# Tuning a minibinder against an anti-sigma factor antagonist

The binder covers a mostly helical surface on an anti-sigma factor antagonist from *Allobranchiibius*. Glycines and small polar residues leave parts of this surface shallow, with aliphatic side chains beside them and several arginines nearby.

Target sequence: MQVSVLGSPETDPLVLNVQGDLDATTSPVLRAELARLMAARNARVVLDLRGVPFLDSTGLGVLVGRLRSIRLAGGDLVLVIDNERVLRNFAITGLNKVFQIFSSRDEALTTLG

The starting design is a 78-residue minibinder that meets the target through its second and third helices and the loop between them.

Starting sequence: SFIDEFNKLKNRLIKAEEEADDDEEFEESIEEILEDLMELMFAIVEAPEEDDEEVEELIFLIAKMLITLRALRERRRQ

Backbone model:
Amino acid sequence: MQVSVLGSPETDPLVLNVQGDLDATTSPVLRAELARLMAARNARVVLDLRGVPFLDSTGLGVLVGRLRSIRLAGGDLVLVIDNERVLRNFAITGLNKVFQIFSSRDEALTTLG
Amino acid sequence: SFIDEFNKLKNRLIKAEEEADDDEEFEESIEEILEDLMELMFAIVEAPEEDDEEVEELIFLIAKMLITLRALRERRRQ
């Protein structure tokens, strides 16, 4: 599981790409990378999860923690997901009502402006 | 506490499984538990004074239970 910045880390919105499964083994790495990349920012973040074929409840917990942290700092976190398996877990938990989810990065960037 | 509320819902699931006479009765009990779990999740997300690590753990537990209970309901429909 890898997290990378698309473009410069100084961009607004900050665009991050995640590749690999999000489970109990990989979620500590995701938490650490997102905390580092989003630290001391009140920026808007686009987290592209289209490279994530599987995301379990551990991954959901990390994402909620990051959403809360960035909103407290005055920013926002939106997601890009097109995998139906992943989207189903958001729907089952109701977290699709908590996160703003786009099917493409272009839609997310257009909405954030 | 949110963990106390989660444990109450967990105990309700255990009791519903023990007391159900058939699959249809059990599914009715799960329906209310699912709604209460989602409401608890929303309350935790909106509680600004809670520690982020504690929130992560609670969301993990609730999400895991919601996903597990969905699997049980799908098996009944087969």

All structures and binding effects described here come from computation, not experiment. Each trial mutates the best design so far, called the parent, and is judged against it.

## Trial 1: Ala47 to Ile and Leu66 to Lys

In the binder's loop, Ala47 hydrogen-bonds through its backbone to target Arg68, while Leu66 on helix 3 rests against target Thr93. With Ile and Lys in their places, the modelled interface deteriorates, and the parent stays.

Ile47 keeps the backbone bond and Lys66 adds one to the Thr93 backbone, but binder Val45 loses its bond to Arg68. Either a branched loop residue or the new positive charge could be responsible.

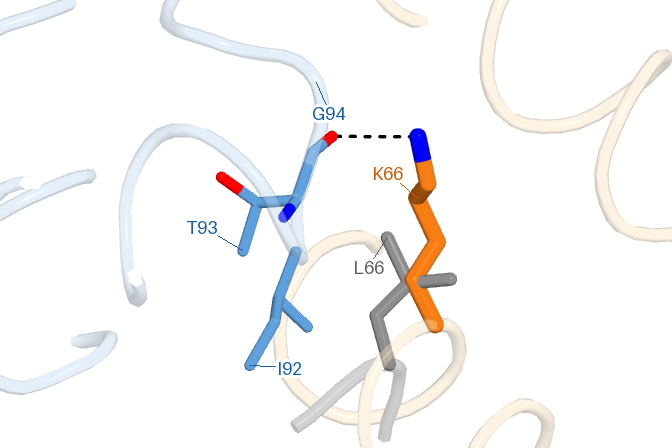
Leu66 to Lys beside target Ile92, Thr93 and Gly94, with the old side chain gray, the new one orange and target residues blue. Dashes in these pictures mark polar contacts in a single prediction; the text follows the consensus of the predictions, so the two can differ.

## Trial 2: Ala47 to Thr

Here Ala47, with its backbone bond to target Arg68, changes alone. The mutation is predicted to be deleterious and is dropped.

Thr47 holds that bond, yet Arg68 loses its hydrogen bond to binder Val45 and its salt bridge to binder Asp52. Thr and Ile both branch at the beta carbon, which may distort the loop around the arginine.

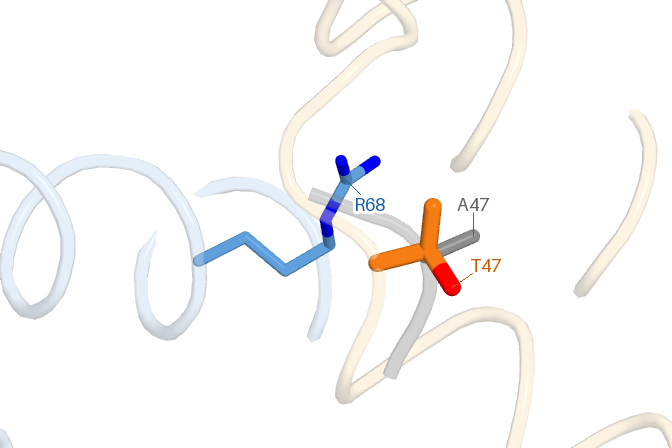
Ala47 to Thr, with target Arg68.

## Trial 3: Phe42 to Leu

Phe42 on helix 2 lies across target Gly94, Lys97 and Val98. Predicted affinity is essentially unchanged with Leu, so Phe remains. The smaller side chain only grazes Gly94 and Val98, suggesting that the ring's broader contact contributes little.

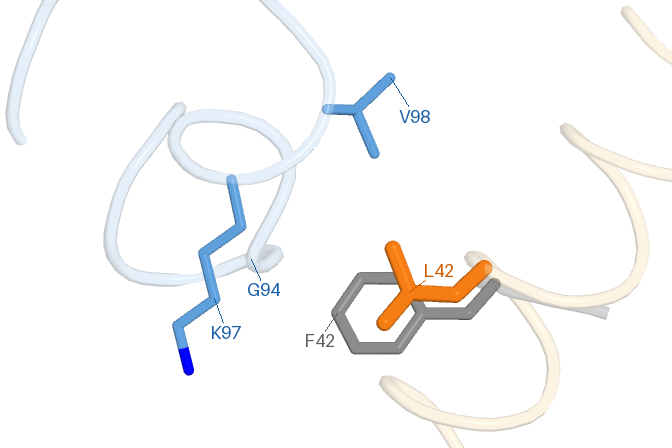
Phe42 to Leu near target Gly94, Lys97 and Val98.

## Trial 4: Val45 to Thr

Val45 on helix 2 touches target Val98 and offers its backbone to target Arg68. When it becomes Thr, predicted affinity decreases, and Val is retained.

Thr45 makes neither interaction and merely brushes target Val64 and Arg68. The two side chains have nearly the same shape, so the likely trouble is a hydroxyl where the target prefers a methyl group.

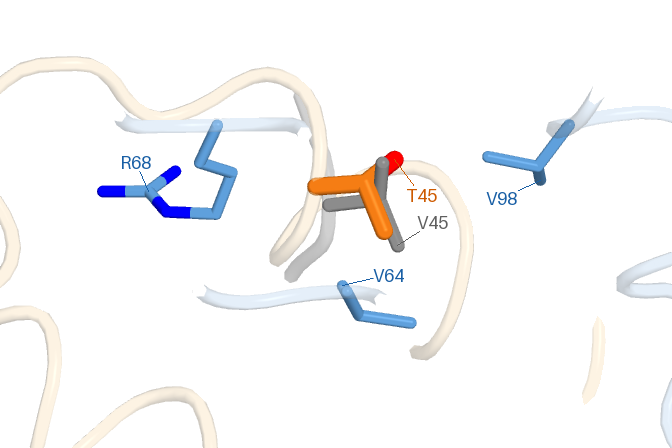
Val45 to Thr among target Val64, Arg68 and Val98.

## Trial 5: Met38 to Gln

Met38 on helix 2 makes only glancing contact with target Ile92, Thr93 and Gly94. With Gln there, the modelled interface improves, and this design becomes the parent.

Gln38 settles against Thr93, and binder Arg70 gains a hydrogen bond to the Ile92 backbone. A target helix ends here, and its exposed backbone may suit an amide better than a thioether.

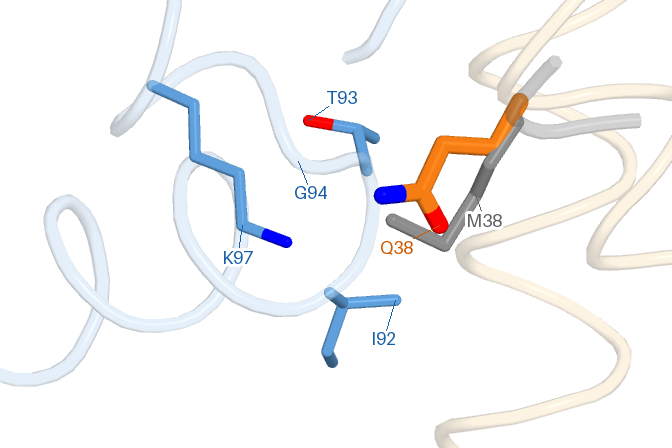
Met38 to Gln, with target Ile92, Thr93, Gly94 and Lys97.

## Trial 6: Phe60 to Met

The ring of Phe60, on helix 3, sits against target Ser57 and Thr58. Replacing it with Met is predicted to be beneficial, and the mutation is carried forward.

Met60 touches the same residues, while binder Asp52 loses a hydrogen bond to target Ser69, so the contacts do not explain the gain. Perhaps a rigid ring is too bulky for this small polar patch.

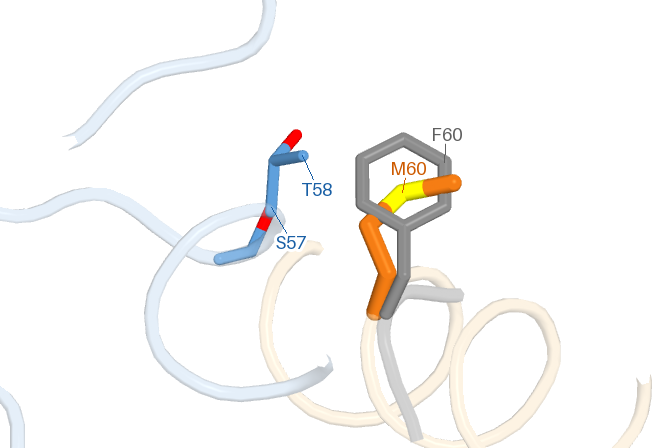
Phe60 to Met against target Ser57 and Thr58.

## Trial 7: Glu50 to Val and Asp52 to Glu

Loop residue Glu50 bonds through its backbone to target Arg68, and Asp52 on helix 3 forms salt bridges with target Arg66 and Arg68. Predicted affinity increases with the pair of mutations, and both enter the parent.

Val50 preserves the backbone bond. Glu52 gives up the Arg68 bridge but keeps the one to Arg66, lies along target Gly65 and hydrogen-bonds to target Ser69. Binder Val55 also gains contact with target Val64 and Gly65. Glutamate's longer reach may help seat the helix, though Val50 could contribute too.

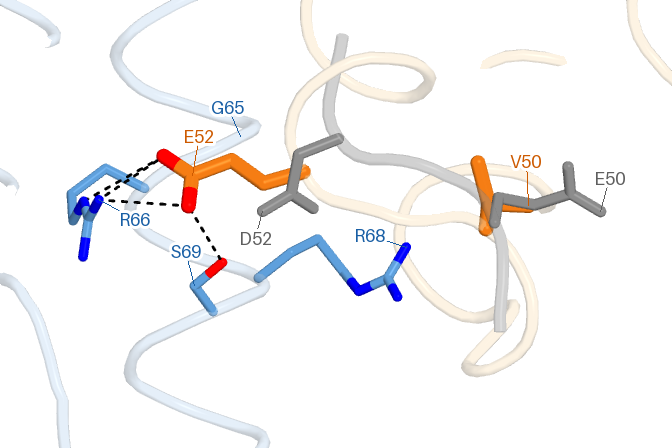
Asp52 to Glu and Glu50 to Val, with target Gly65, Arg66, Arg68 and Ser69.

## Trial 8: Pro48 to Thr

Pro48 in the loop skims target Arg68 and Leu72. The change to Thr is predicted to be neutral and is not kept. Thr48 is just as peripheral, and the loop apparently does not depend on proline's rigidity.

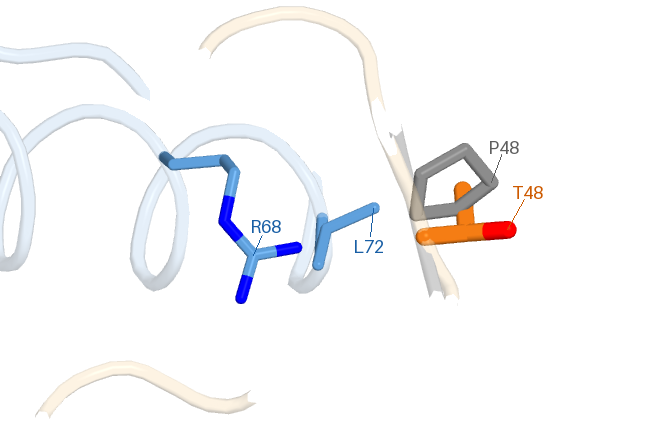
Pro48 to Thr near target Arg68 and Leu72.

## Trial 9: Pro48 to Asn and Glu52 to Val

The lightly engaged Pro48 now changes along with Glu52, which contacts target Gly65, Arg66 and Ser69. The modelled interface is about as good as before, and the parent stands.

Asn48 scarcely reaches target Arg68. Val52 loses the salt bridge and hydrogen bond but fits against Gly65, Arg68 and Ser69, so nonpolar contact may compensate for the polar interactions.

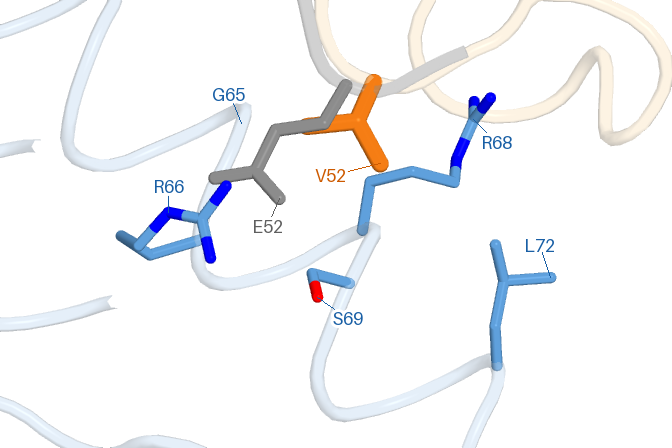
Glu52 to Val, with target Gly65, Arg66, Arg68, Ser69 and Leu72.

## Trial 10: Met41 to Val

On helix 2, Met41 leans on target Gly94 and Leu95. Shortening it to Val leaves predicted affinity about level, and Met stays. Val41 still reaches Leu95, which may be the more useful, hydrophobic part of the contact.

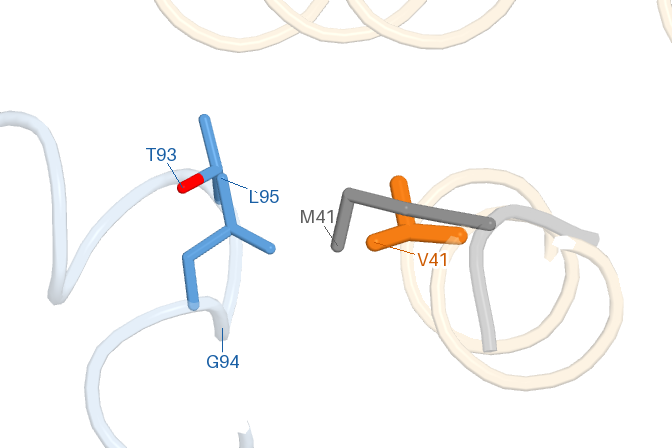
Met41 to Val beside target Thr93, Gly94 and Leu95.

## Trial 11: Leu66 to Gln and Leu72 to Glu

Both positions are on the binder's helix 3, where Leu66 touches target Thr93 and Leu72 has no persistent contact with the target. Together the mutations are predicted to be beneficial, giving a new parent.

Gln66 stays against Thr93 and adds a hydrogen bond to its backbone, a plausible source of the gain. Glu72 remains off the interface, but it could act through the binder's fold or overall charge, so neither mutation can take sole credit.

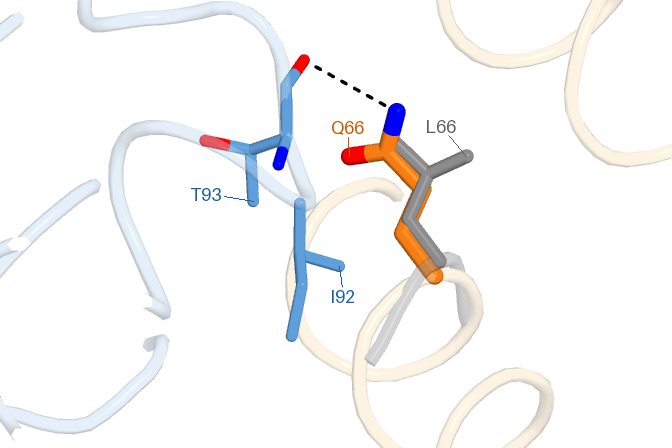
Leu66 to Gln, with target Ile92 and Thr93.

## Trial 12: Arg70 to His

Arg70, farther along helix 3, lies over target Ile92. With His, the modelled interface neither improves nor deteriorates appreciably, and Arg is kept. His70 covers the same isoleucine, which suggests that a long, charged side chain is not required.

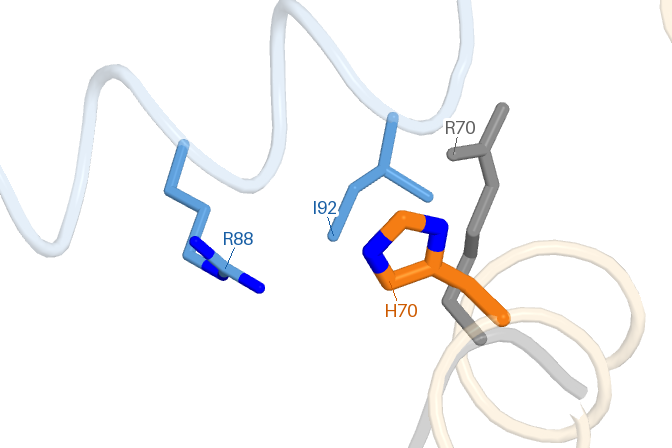
Arg70 to His near target Arg88 and Ile92.

## Trial 13: Ile67 to Leu

Ile67 on helix 3 meets target Asn89 and Thr93. Swapping it for its isomer is predicted to be neutral, so the parent is unchanged. Leu67 keeps those contacts and adds target Ile92, but either aliphatic shape seems to fill the space adequately.

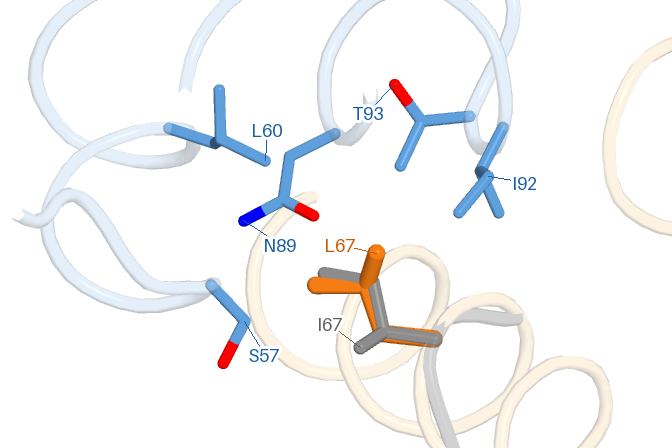
Ile67 to Leu among target Ser57, Leu60, Asn89, Ile92 and Thr93.

## Trial 14: Gln66 to Arg

Binder Gln66 rests on target Thr93 and hydrogen-bonds to its backbone. With Arg in its place, predicted affinity decreases sharply, and the mutation is discarded.

The local interactions survive, and some new contacts appear. Across the interface, however, binder Ile44 and Val45 lose their backbone bonds to target Arg68, and binder Ile67 leaves target Asn89. Accommodating a long cation may shift the whole binder, a reading consistent with the earlier Lys variant.

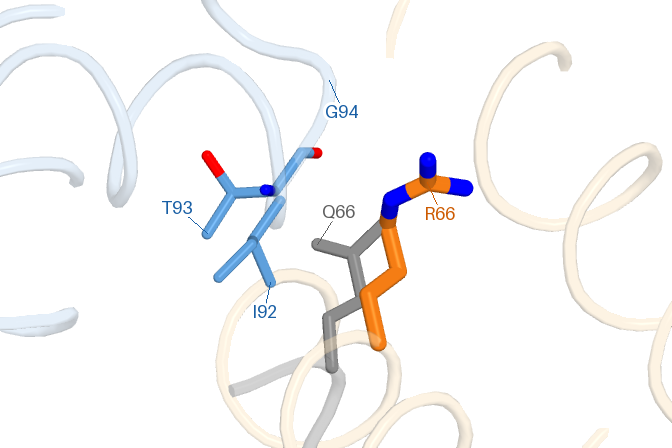
Gln66 to Arg beside target Ile92, Thr93 and Gly94.

## Trial 15: Met60 to Ala and Thr68 to Asp

On helix 3, Met60 contacts target Ser57 and Thr58, whereas binder Thr68 has no lasting target partner. Predicted affinity holds roughly steady after both mutations, and neither is adopted.

Ala60 makes only faint contact with Ser57, Thr58 and target Gly61. Unless Asp68 masks a loss, the earlier gain at position 60 probably owes more to removing the ring than to adding methionine.

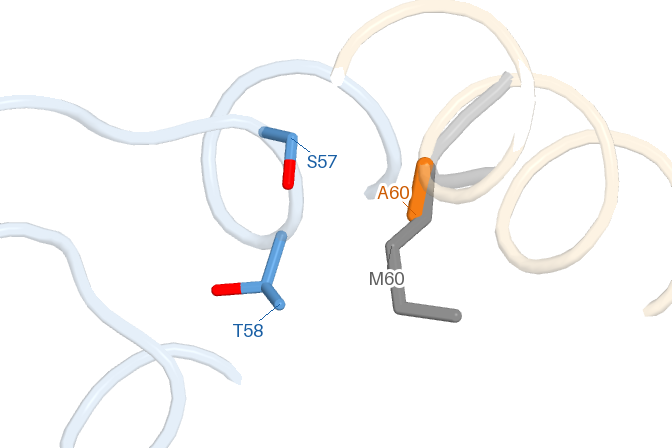
Met60 to Ala, with target Ser57 and Thr58.

## Trial 16: Glu56 to Met

Glu56 on helix 3 forms a salt bridge with target Arg31 and stretches over target Gly61 and Val62. Met is predicted to be neutral here, and Glu remains. Met56 covers the same residues without a charge, so its hydrophobic contact may offset the missing bridge.

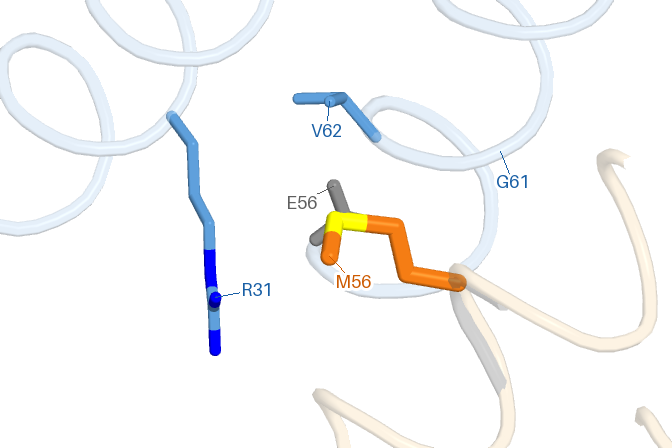
Glu56 to Met against target Arg31, Gly61 and Val62.

## Trial 17: Phe6 to Tyr and Arg70 to His

Phe6 on helix 1 makes no consistent target contact, and Arg70 touches target Ile92. The modelled interface fares about the same with both replaced, leaving the parent in place. Tyr6 stays clear of the target, while His70 meets Ile92 as it does when introduced alone.

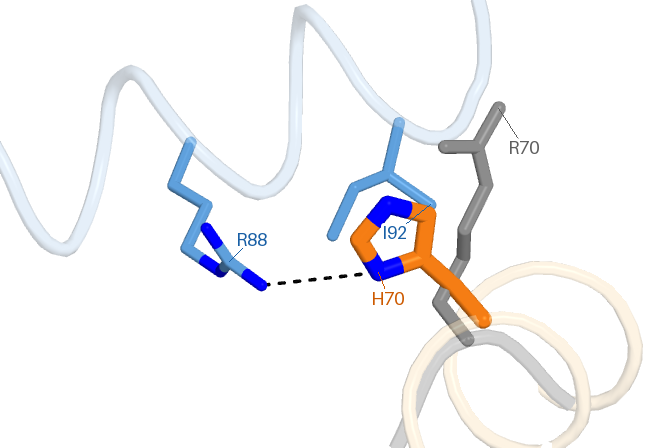
Arg70 to His, with target Arg88 and Ile92.

## Trial 18: Ala47 to Asp and Pro48 to Thr

In the loop, the Ala47 backbone bonds to target Arg68, and Pro48 lightly touches target Arg68 and Leu72. The combined change is predicted to be neutral and is not carried forward.

Asp47 retains the bond and Thr48 moves against Leu72, although binder Val45 loses its bond to Arg68. Asp may be tolerated because it lacks a beta branch and complements the arginine's charge, or Thr48 may compensate.

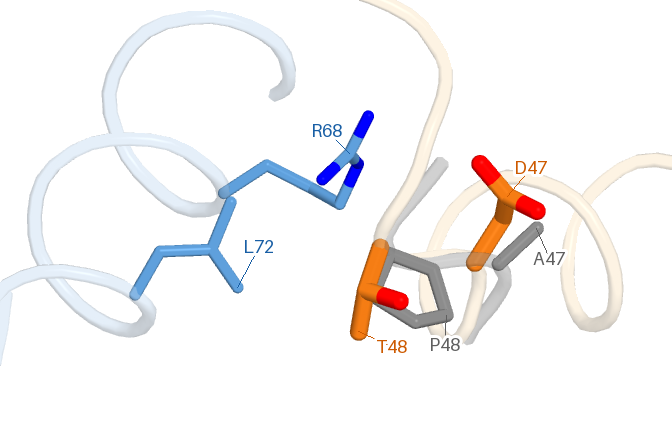
Pro48 to Thr and Ala47 to Asp near target Arg68 and Leu72.

## The final design

The best design is the parent established in trial 11. It carries Met38 to Gln, Glu50 to Val, Asp52 to Glu, Phe60 to Met, Leu66 to Gln and Leu72 to Glu.

Final sequence: SFIDEFNKLKNRLIKAEEEADDDEEFEESIEEILEDLQELMFAIVEAPEVDEEEVEELIMLIAKMQITLRAERERRRQ

Its modelled interface improves greatly on the starting one and is predicted with confidence. In this model binder Gln38 lies against target Gly94, and binder Glu74 forms a salt bridge with target Arg88.

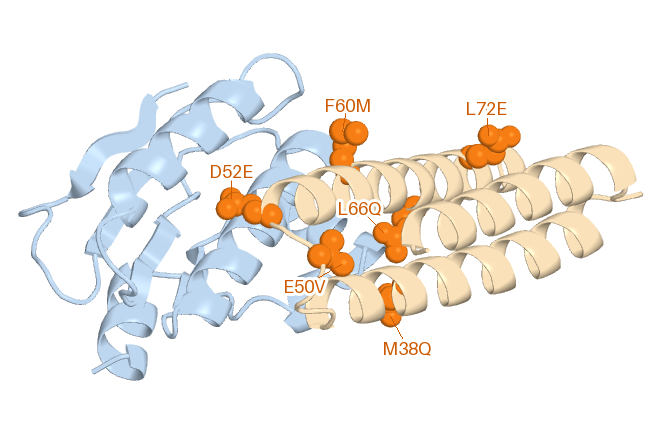
The final complex, with the target pale blue, the binder pale orange and side chains that differ from the start as orange spheres.

## What this target wants from a binder

The predictions favor a binder that surrounds target Arg68 with backbone hydrogen bonds from positions 44, 45, 47 and 50. Nonpolar Val suits binder position 45, and Ala suits 47. Every deleterious trial loses the bond from position 45, although one neutral trial does too.

Around target Thr93 and Gly94, they favor uncharged amides: Gln at binder position 38 and probably at 66, where it is tested only alongside Glu72. Hydrophobic residues at binder positions 41, 42 and 67 support this region, with some freedom of shape.

Along the target helix from Ser57 to Ser69, binder Val55 and Ile59 supply nonpolar contact, though neither is varied. Position 60 does better with a flexible or perhaps small side chain. Glu at 52 and 56 pairs with target arginines, but nonpolar replacements that preserve contact appear comparable.

The predictions argue against Phe at binder position 60, Thr at 45, beta branching at 47 and, most strongly, Arg at 66, where Lys is also suspect.